The surface that this nanobody covered lay across several strands, the neighbouring loops and a helical stretch of an MmcQ/YjbR family DNA-binding protein. It offered a mixture of aromatic rings, small polar groups and positively charged side chains.

The target's sequence was: MTDEDLISLALGLPEAAESSHFGTRDFRVRGKIFMTLRGPDFCVVKLTPDQQQMASAVMPRHVAAVPGSWGLKGWTRLFHRDAGNEEIKRLLRQAWRNVAPKSMALPED

The nanobody started as: QWQLVESGGGLVQAGGSLRLSCTASGFTFSKLMMGWYRQTAGNEREWVAFIDDDGITRYADSVKGRFTISRDNAKNTVYLQMNSLKPEDTAVYYCAALDLDSAELSWGQGTPVTVSS

Folding the sequences together gives this model.
Amino acid sequence: MTDEDLISLALGLPEAAESSHFGTRDFRVRGKIFMTLRGPDFCVVKLTPDQQQMASAVMPRHVAAVPGSWGLKGWTRLFHRDAGNEEIKRLLRQAWRNVAPKSMALPED
Amino acid sequence: QWQLVESGGGLVQAGGSLRLSCTASGFTFSKLMMGWYRQTAGNEREWVAFIDDDGITRYADSVKGRFTISRDNAKNTVYLQMNSLKPEDTAVYYCAALDLDSAELSWGQGTPVTVSS
């Protein structure tokens, strides 16, 4: 998935907006960050620790925890450029669901 | 409810130094990513310096080599040592924190810094 396609998917989620923190571009819903453009070749998404463990097992070449305490809380690197578009899209939608208000609907694609 | 309180701003001559402090309360300080922003009139806030919960630092290019961010977890405080100050560094300086659990960025009220030529 290209960086442009990733950004378009993130901004296509309900009430998603682009911002930044500490010089890093981020994507938020209602002020909560679900994705960051942290590396030149990866993004970071807010998964639960269980979702992170499952995604890392299924996609070990494309999914890895952020090192340190951030990774222990579910923050996860996605090496999206050589990964399947549907797999990255599913993980991005999970990240949005994790931080968005429970009452906010996420339409099926 | 959390609070971030900045201090140490003031008037200084070009080439001088200031040390800013930011004390956090209502957080688990050791799990915060902390940083400094600055804002001039009519402009958006500009990122200046960052320190993560492991002590890894990053700086904006405009301040590299002149500014140093540090943290003292025992005092719930982050510092910005500003050396070789220039008139272009004149701004209101804001402390900011990102909590790992809430995924939200929080702001202090700001401390003004004026660098005279």

Every structure here, and every gain, loss or lack of change, was estimated by computation rather than measured. Residues are numbered sequentially along each chain, not by an antibody scheme.

In the starting model, the target's loop residue Phe22 sat among the binder's Tyr37, Trp47, Phe50, Ala96 and Leu105. The binder's CDR3 ran along the target's strand at Lys32 and Ile33, and all three CDRs reached the target's helical Trp70.

The first trial was G35A, in CDR1, and its predicted effect was strongly negative. Gly35 had only grazed the target's Phe22, yet with alanine there, the binder could not be placed reliably on the target. Glycine has no side chain, so a reasonable inference is that it left room that even a methyl group would intrude upon.

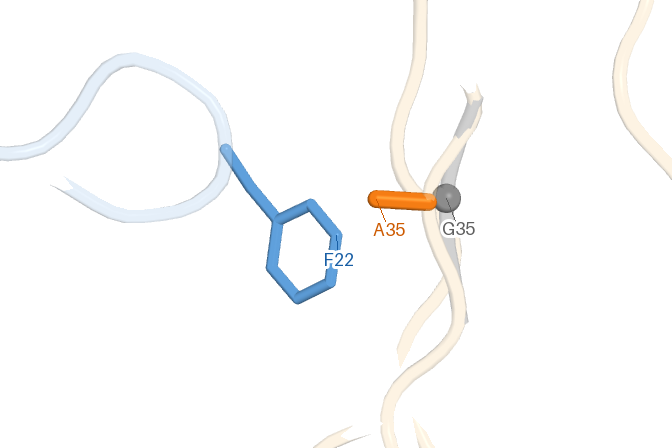
G35A is laid onto the earlier design's pose near Phe22, with the old side chain in gray, the new one in orange and the target's residues in blue. Only one of the repeated predictions is pictured each time, with dashes for its possible hydrogen bonds; a bond that most other predictions lack is treated as absent in the text.

Next came F50W, in CDR2, also with a large negative predicted effect. Like phenylalanine, tryptophan lay against the target's Phe22, and it added a hydrogen bond to that residue's backbone. However, the binder's Arg58 lost its own bond to that backbone, and Glu104 lost its salt bridge to the target's Lys32. The larger ring may have crowded the pocket.

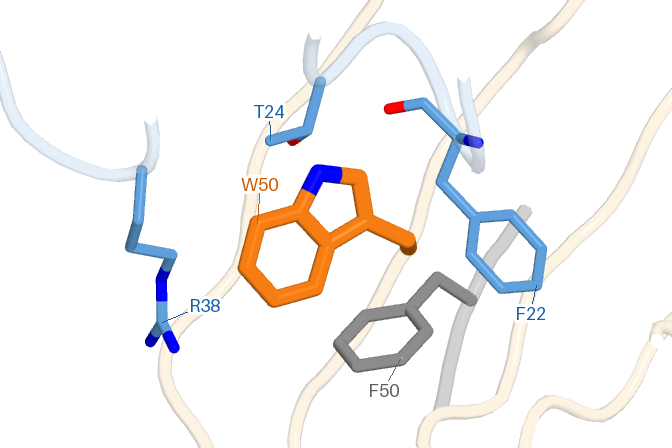
F50W is shown with the target's Phe22, Thr24 and Arg38.

For A103W, in CDR3, the prediction was sharply negative. Ala103 had made a backbone-to-backbone hydrogen bond with the target's Ile33 while nestling against Ile33 and Trp75. The variant gave no dependable bound arrangement. Where two backbones approach so closely, there was probably no space for an indole ring.

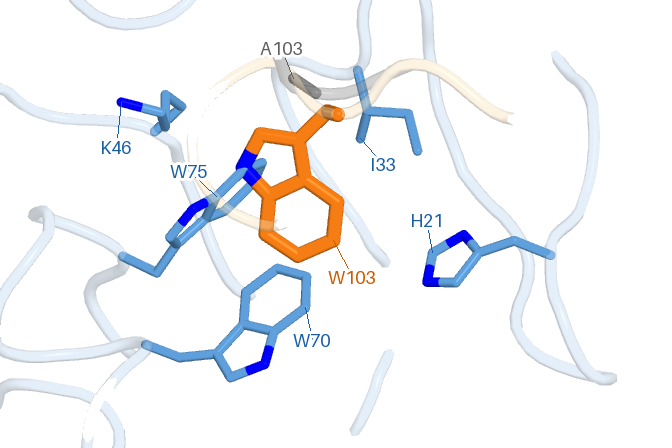
A103W is overlaid on the earlier design's pose, among the target's Ile33, Lys46, Trp70 and Trp75.

K31D, in CDR1, had a positive predicted effect and became the running best. Lys31 had found no lasting partner. Asp31 hydrogen-bonded to the target's Ser69, formed a salt bridge with Lys73 and made a backbone hydrogen bond with Trp70. Elsewhere, CDR2 gained contacts while CDR3 lost some. Removing a positive charge near a target lysine plausibly let CDR1 settle against the helix.

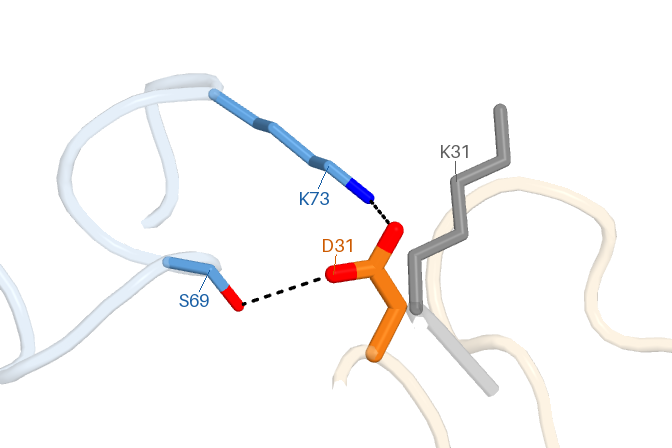
K31D appears beside the target's Ser69 and Lys73.

On that background, L100P in CDR3 was predicted to have a positive effect, and it was carried forward with Asp31. Leu100 had rested on the target's Trp70 and Trp75. Proline lay against Trp70 and Lys73 and restored a backbone hydrogen bond to Trp75, while the binder's Leu98 regained the target's Ile33 and Trp70. Proline restricts the backbone, so it may have held the loop in a shape suited to this surface.

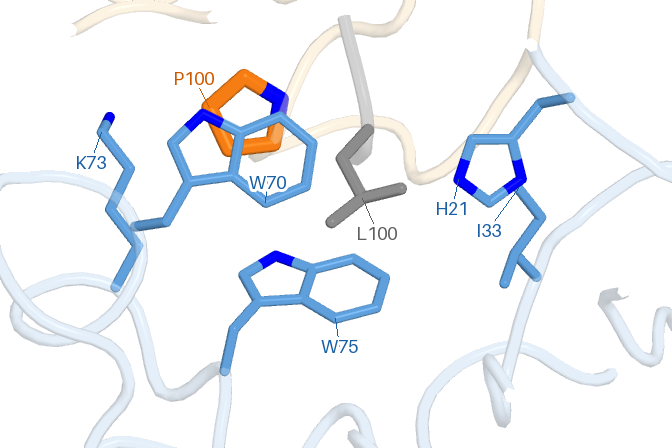
L100P is shown among the target's Ile33, Trp70, Lys73 and Trp75.

The predicted effect of A96W, at the base of CDR3, was negative. Alanine had touched the target's Phe22, and tryptophan reached His21 as well. But the binder's Leu98 lost its hold on that histidine, and Ser102 lost its backbone hydrogen bond to the target's Lys32. The big ring seemed to win its contact by displacing its neighbours.

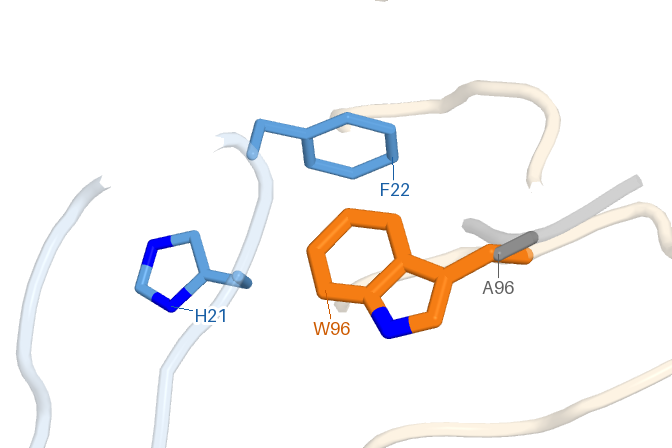
A96W is drawn with the target's His21 and Phe22.

M33L, in CDR1, came out strongly negative in the prediction. Both side chains leaned on the target's Trp70, and nothing else changed partners, so the contacts did not explain the result. Possibly branched leucine fitted less well than slender, flexible methionine.

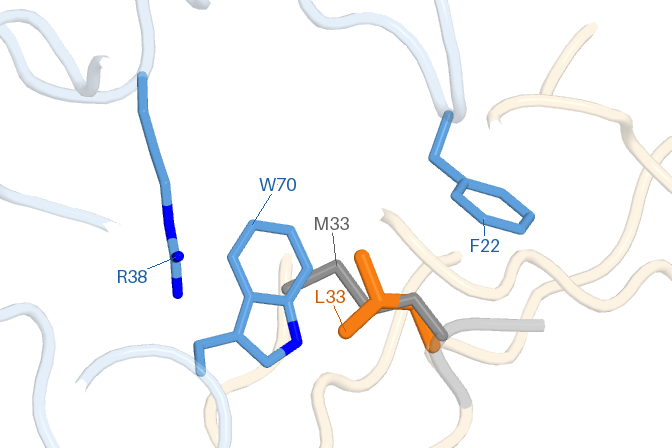
M33L is seen with the target's Phe22, Arg38 and Trp70.

With S102F, in CDR3, the predicted effect was neutral, and the running best kept serine. Either residue made a backbone hydrogen bond to the target's Lys32. A position that works through its main chain can be indifferent to its side chain, which probably applied here.

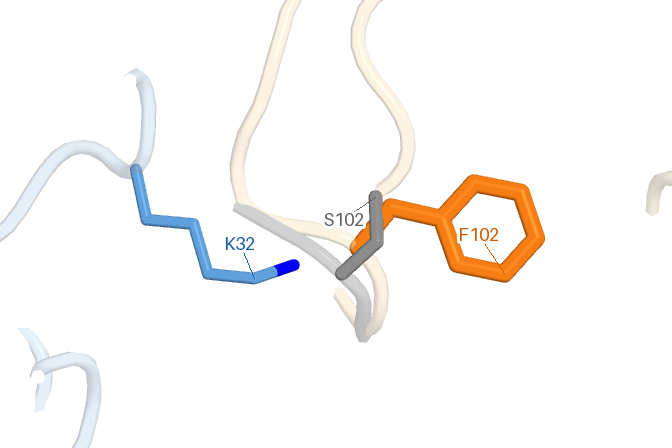
S102F is shown next to the target's Lys32.

The replacement A96V made essentially no predicted difference and was not kept. Valine maintained the contact with the target's Phe22, and the binder's Glu104 came to lie against the target's Lys32. Set beside the tryptophan result, this suggested that position 96 had room for a little extra bulk, though not for a double ring.

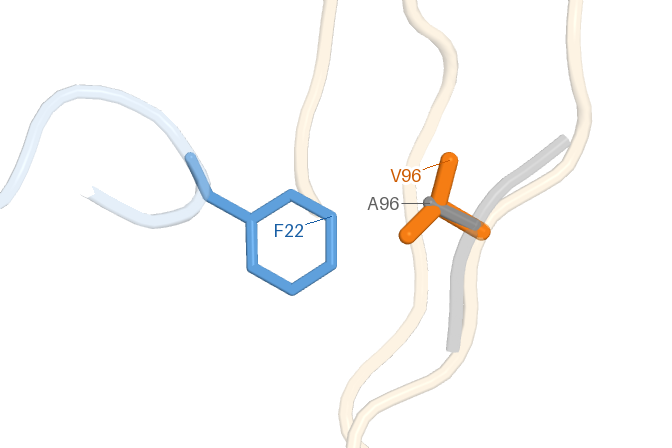
A96V appears alongside the target's Phe22.

The next trial, P100F, had a strongly negative predicted effect. Phenylalanine spread across the target's Ile33, Thr36, Trp70 and Trp75, but gave up proline's backbone hydrogen bond to Trp75. The binder's Met33 and Leu98 both came away from the target's Trp70. The ring apparently gained its wider reach by rearranging the interface around it.

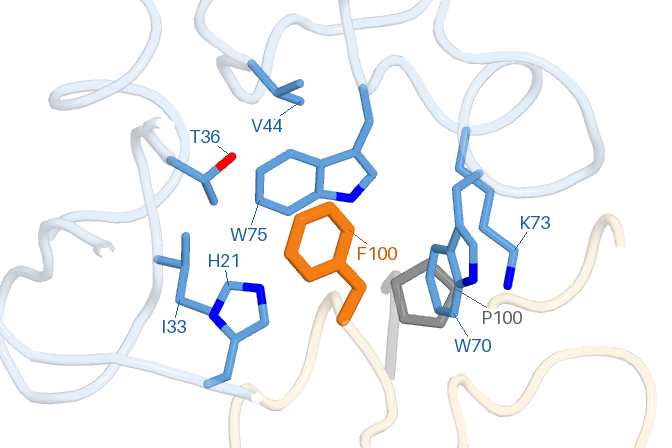
P100F is drawn among target residues including Ile33, Thr36, Trp70 and Trp75.

A large negative effect was also predicted for M34Y, in CDR1. Neither residue did more than brush the target's Phe22, yet the binder's Met33 and Leu98 again lost the target's Trp70. This position usually points into a nanobody's core, so tyrosine may have disturbed the binding loops from beneath.

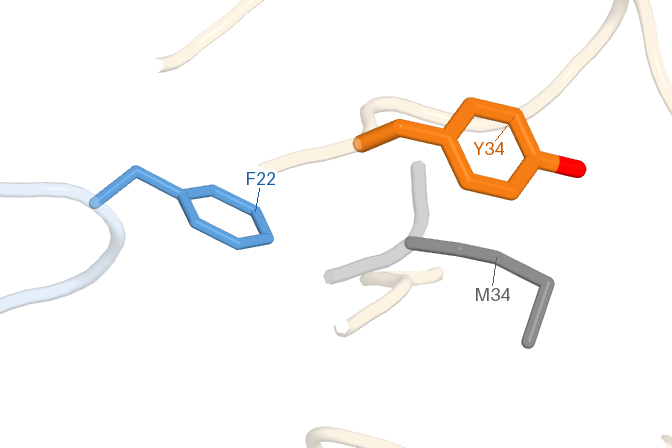
M34Y is shown near the target's Phe22.

F50M, in CDR2, gave a positive predicted effect and joined Asp31 and Pro100 in the running best. Methionine preserved the contact with the target's Phe22, which the binder's Met33 now touched too, and Glu104 settled against the target's Lys32. Met33 had gained the same contact with F50W, so that alone could not explain the benefit. More likely, a flexible chain fitted around Phe22 better than either rigid ring did.

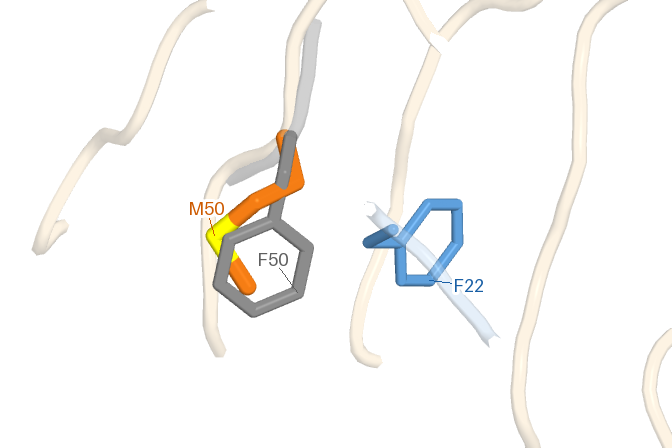
F50M is pictured with the target's Phe22.

P100L returned the original leucine to CDR3, with a strongly negative predicted effect. Leucine touched the target's Trp70 and Trp75, but the backbone hydrogen bond to Trp75 disappeared, and the binder's Leu98 left the target's Ile33 and Trp70. New salt bridges to the target's Arg38 and Lys46 evidently did not compensate.

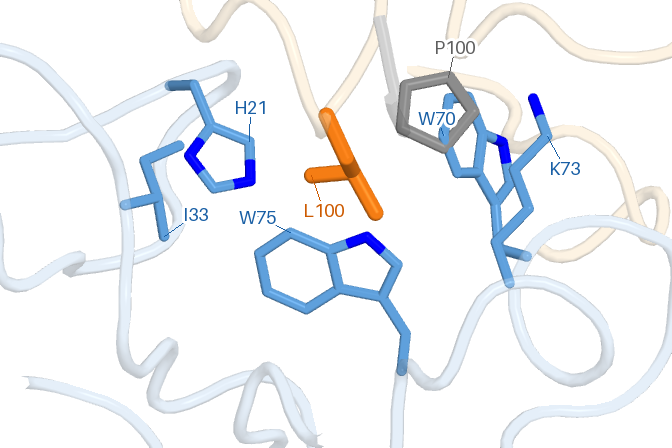
P100L is seen among the target's Ile33, Trp70, Lys73 and Trp75.

P100F was then tried with Met50 in place, and the prediction was again heavily negative. This time phenylalanine kept the backbone hydrogen bond to the target's Trp75 and touched Ser69, Trp70, Lys73 and Trp75. However, the binder's Asp31 and Asp101 lost their salt bridges to the target's Lys73. Keeping that backbone bond was therefore not enough.

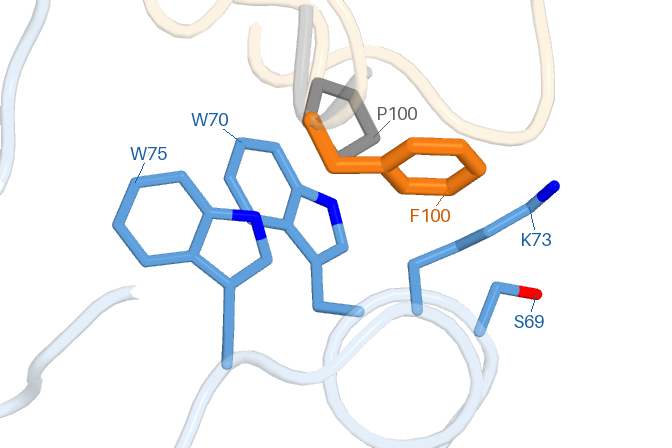
P100F appears with the target's Ser69, Trp70, Lys73 and Trp75.

For R58N, in CDR2, the predicted effect was neutral, and arginine stayed. Arg58 had hydrogen-bonded to the target's Thr24 and to the backbone of Phe22, whereas asparagine held no persistent contact. Exposed hydrogen bonds compete with water, which may be why losing them cost so little.

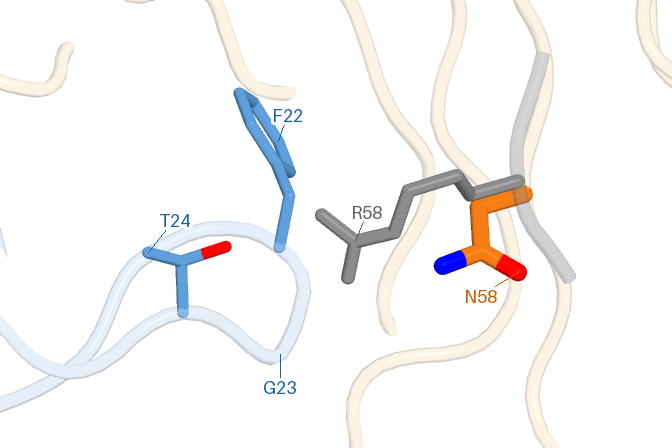
R58N is shown by the target's Phe22, Gly23 and Thr24.

P100W produced a large negative predicted effect. Tryptophan retained proline's contacts with the target's Trp70, Lys73 and Trp75, but the binder's salt bridges to Lys73 were lost. Leucine, phenylalanine and tryptophan had disrupted differing contacts, so the simplest shared explanation was that this position favored proline's compact shape and constrained backbone.

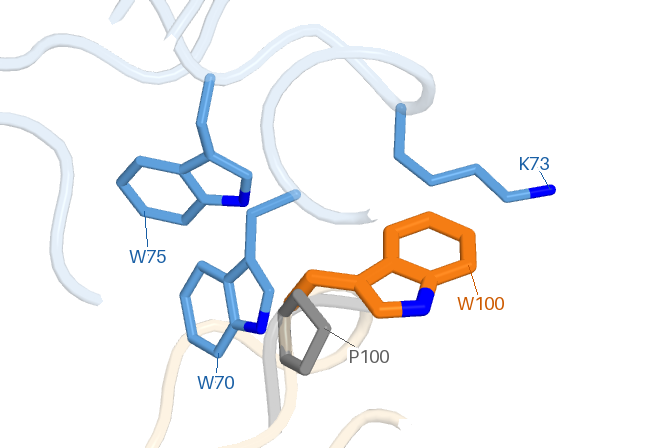
P100W is drawn beside the target's Trp70, Lys73 and Trp75.

D31T left the prediction about where it was, and the running best retained aspartate. Threonine kept the backbone hydrogen bond to the target's Trp70 but gave up Ser69 and the salt bridge with Lys73. The earlier benefit of K31D therefore probably came more from removing lysine and allowing that backbone contact than from adding a negative charge.

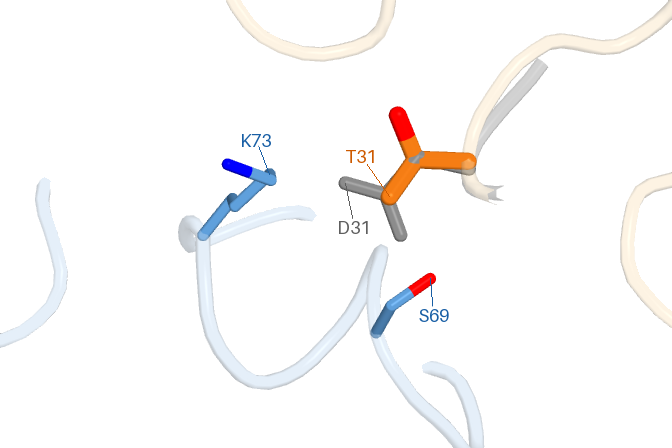
D31T is pictured with the target's Ser69 and Lys73.

The predicted effect of D53E, in CDR2, was neutral, and it was not adopted. Aspartate had hydrogen-bonded to the target's Ser69, while the longer glutamate rested against Trp70 instead. Either the exchange was roughly even or neither contact mattered much.

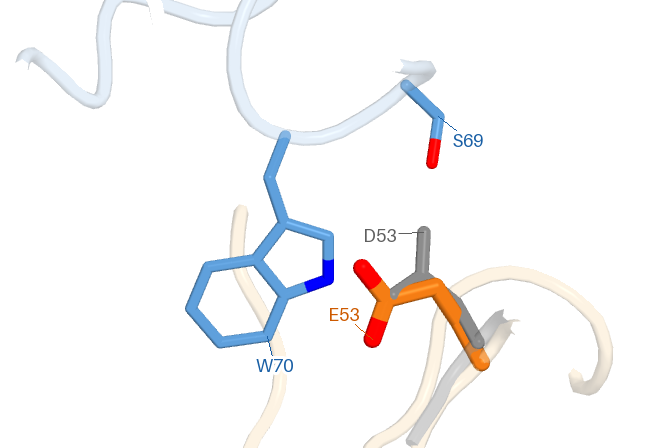
D53E is shown near the target's Ser69 and Trp70.

The best design overall was K31D+F50M+L100P. Its predicted effect relative to the start was strongly positive, and its interface was modelled with confidence.

Its sequence was: QWQLVESGGGLVQAGGSLRLSCTASGFTFSDLMMGWYRQTAGNEREWVAMIDDDGITRYADSVKGRFTISRDNAKNTVYLQMNSLKPEDTAVYYCAALDPDSAELSWGQGTPVTVSS

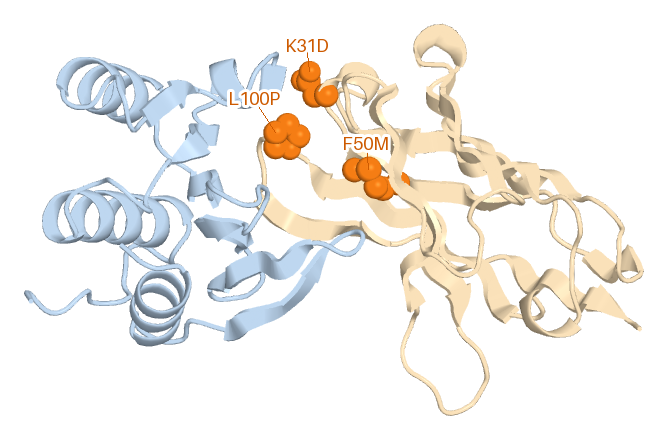
The whole final complex is shown with the target in pale blue, the binder in pale orange and the side chains changed by K31D+F50M+L100P as orange spheres.

So what did this target want from a binder? Around its Phe22, the predictions favored a snug hydrophobic pocket lined by the binder's Tyr37, Trp47 and Leu105, which were never varied, with flexible methionines at 33 and 50, glycine at 35, and alanine or valine at 96. Along the target's Lys32 and Ile33, they favored backbone contacts from CDR3, with a small alanine at 103. By the target's Trp70, Lys73 and Trp75, they favored proline at binder position 100 and a short polar residue, aspartate or threonine, at 31.

Binder positions 53, 58 and 102 tolerated the replacements tried. The choices to avoid, by these predictions, were lysine at 31, leucine at 33, tyrosine at 34, even alanine at 35, tryptophan at 50, 96 or 103, and a bulky side chain in place of Pro100.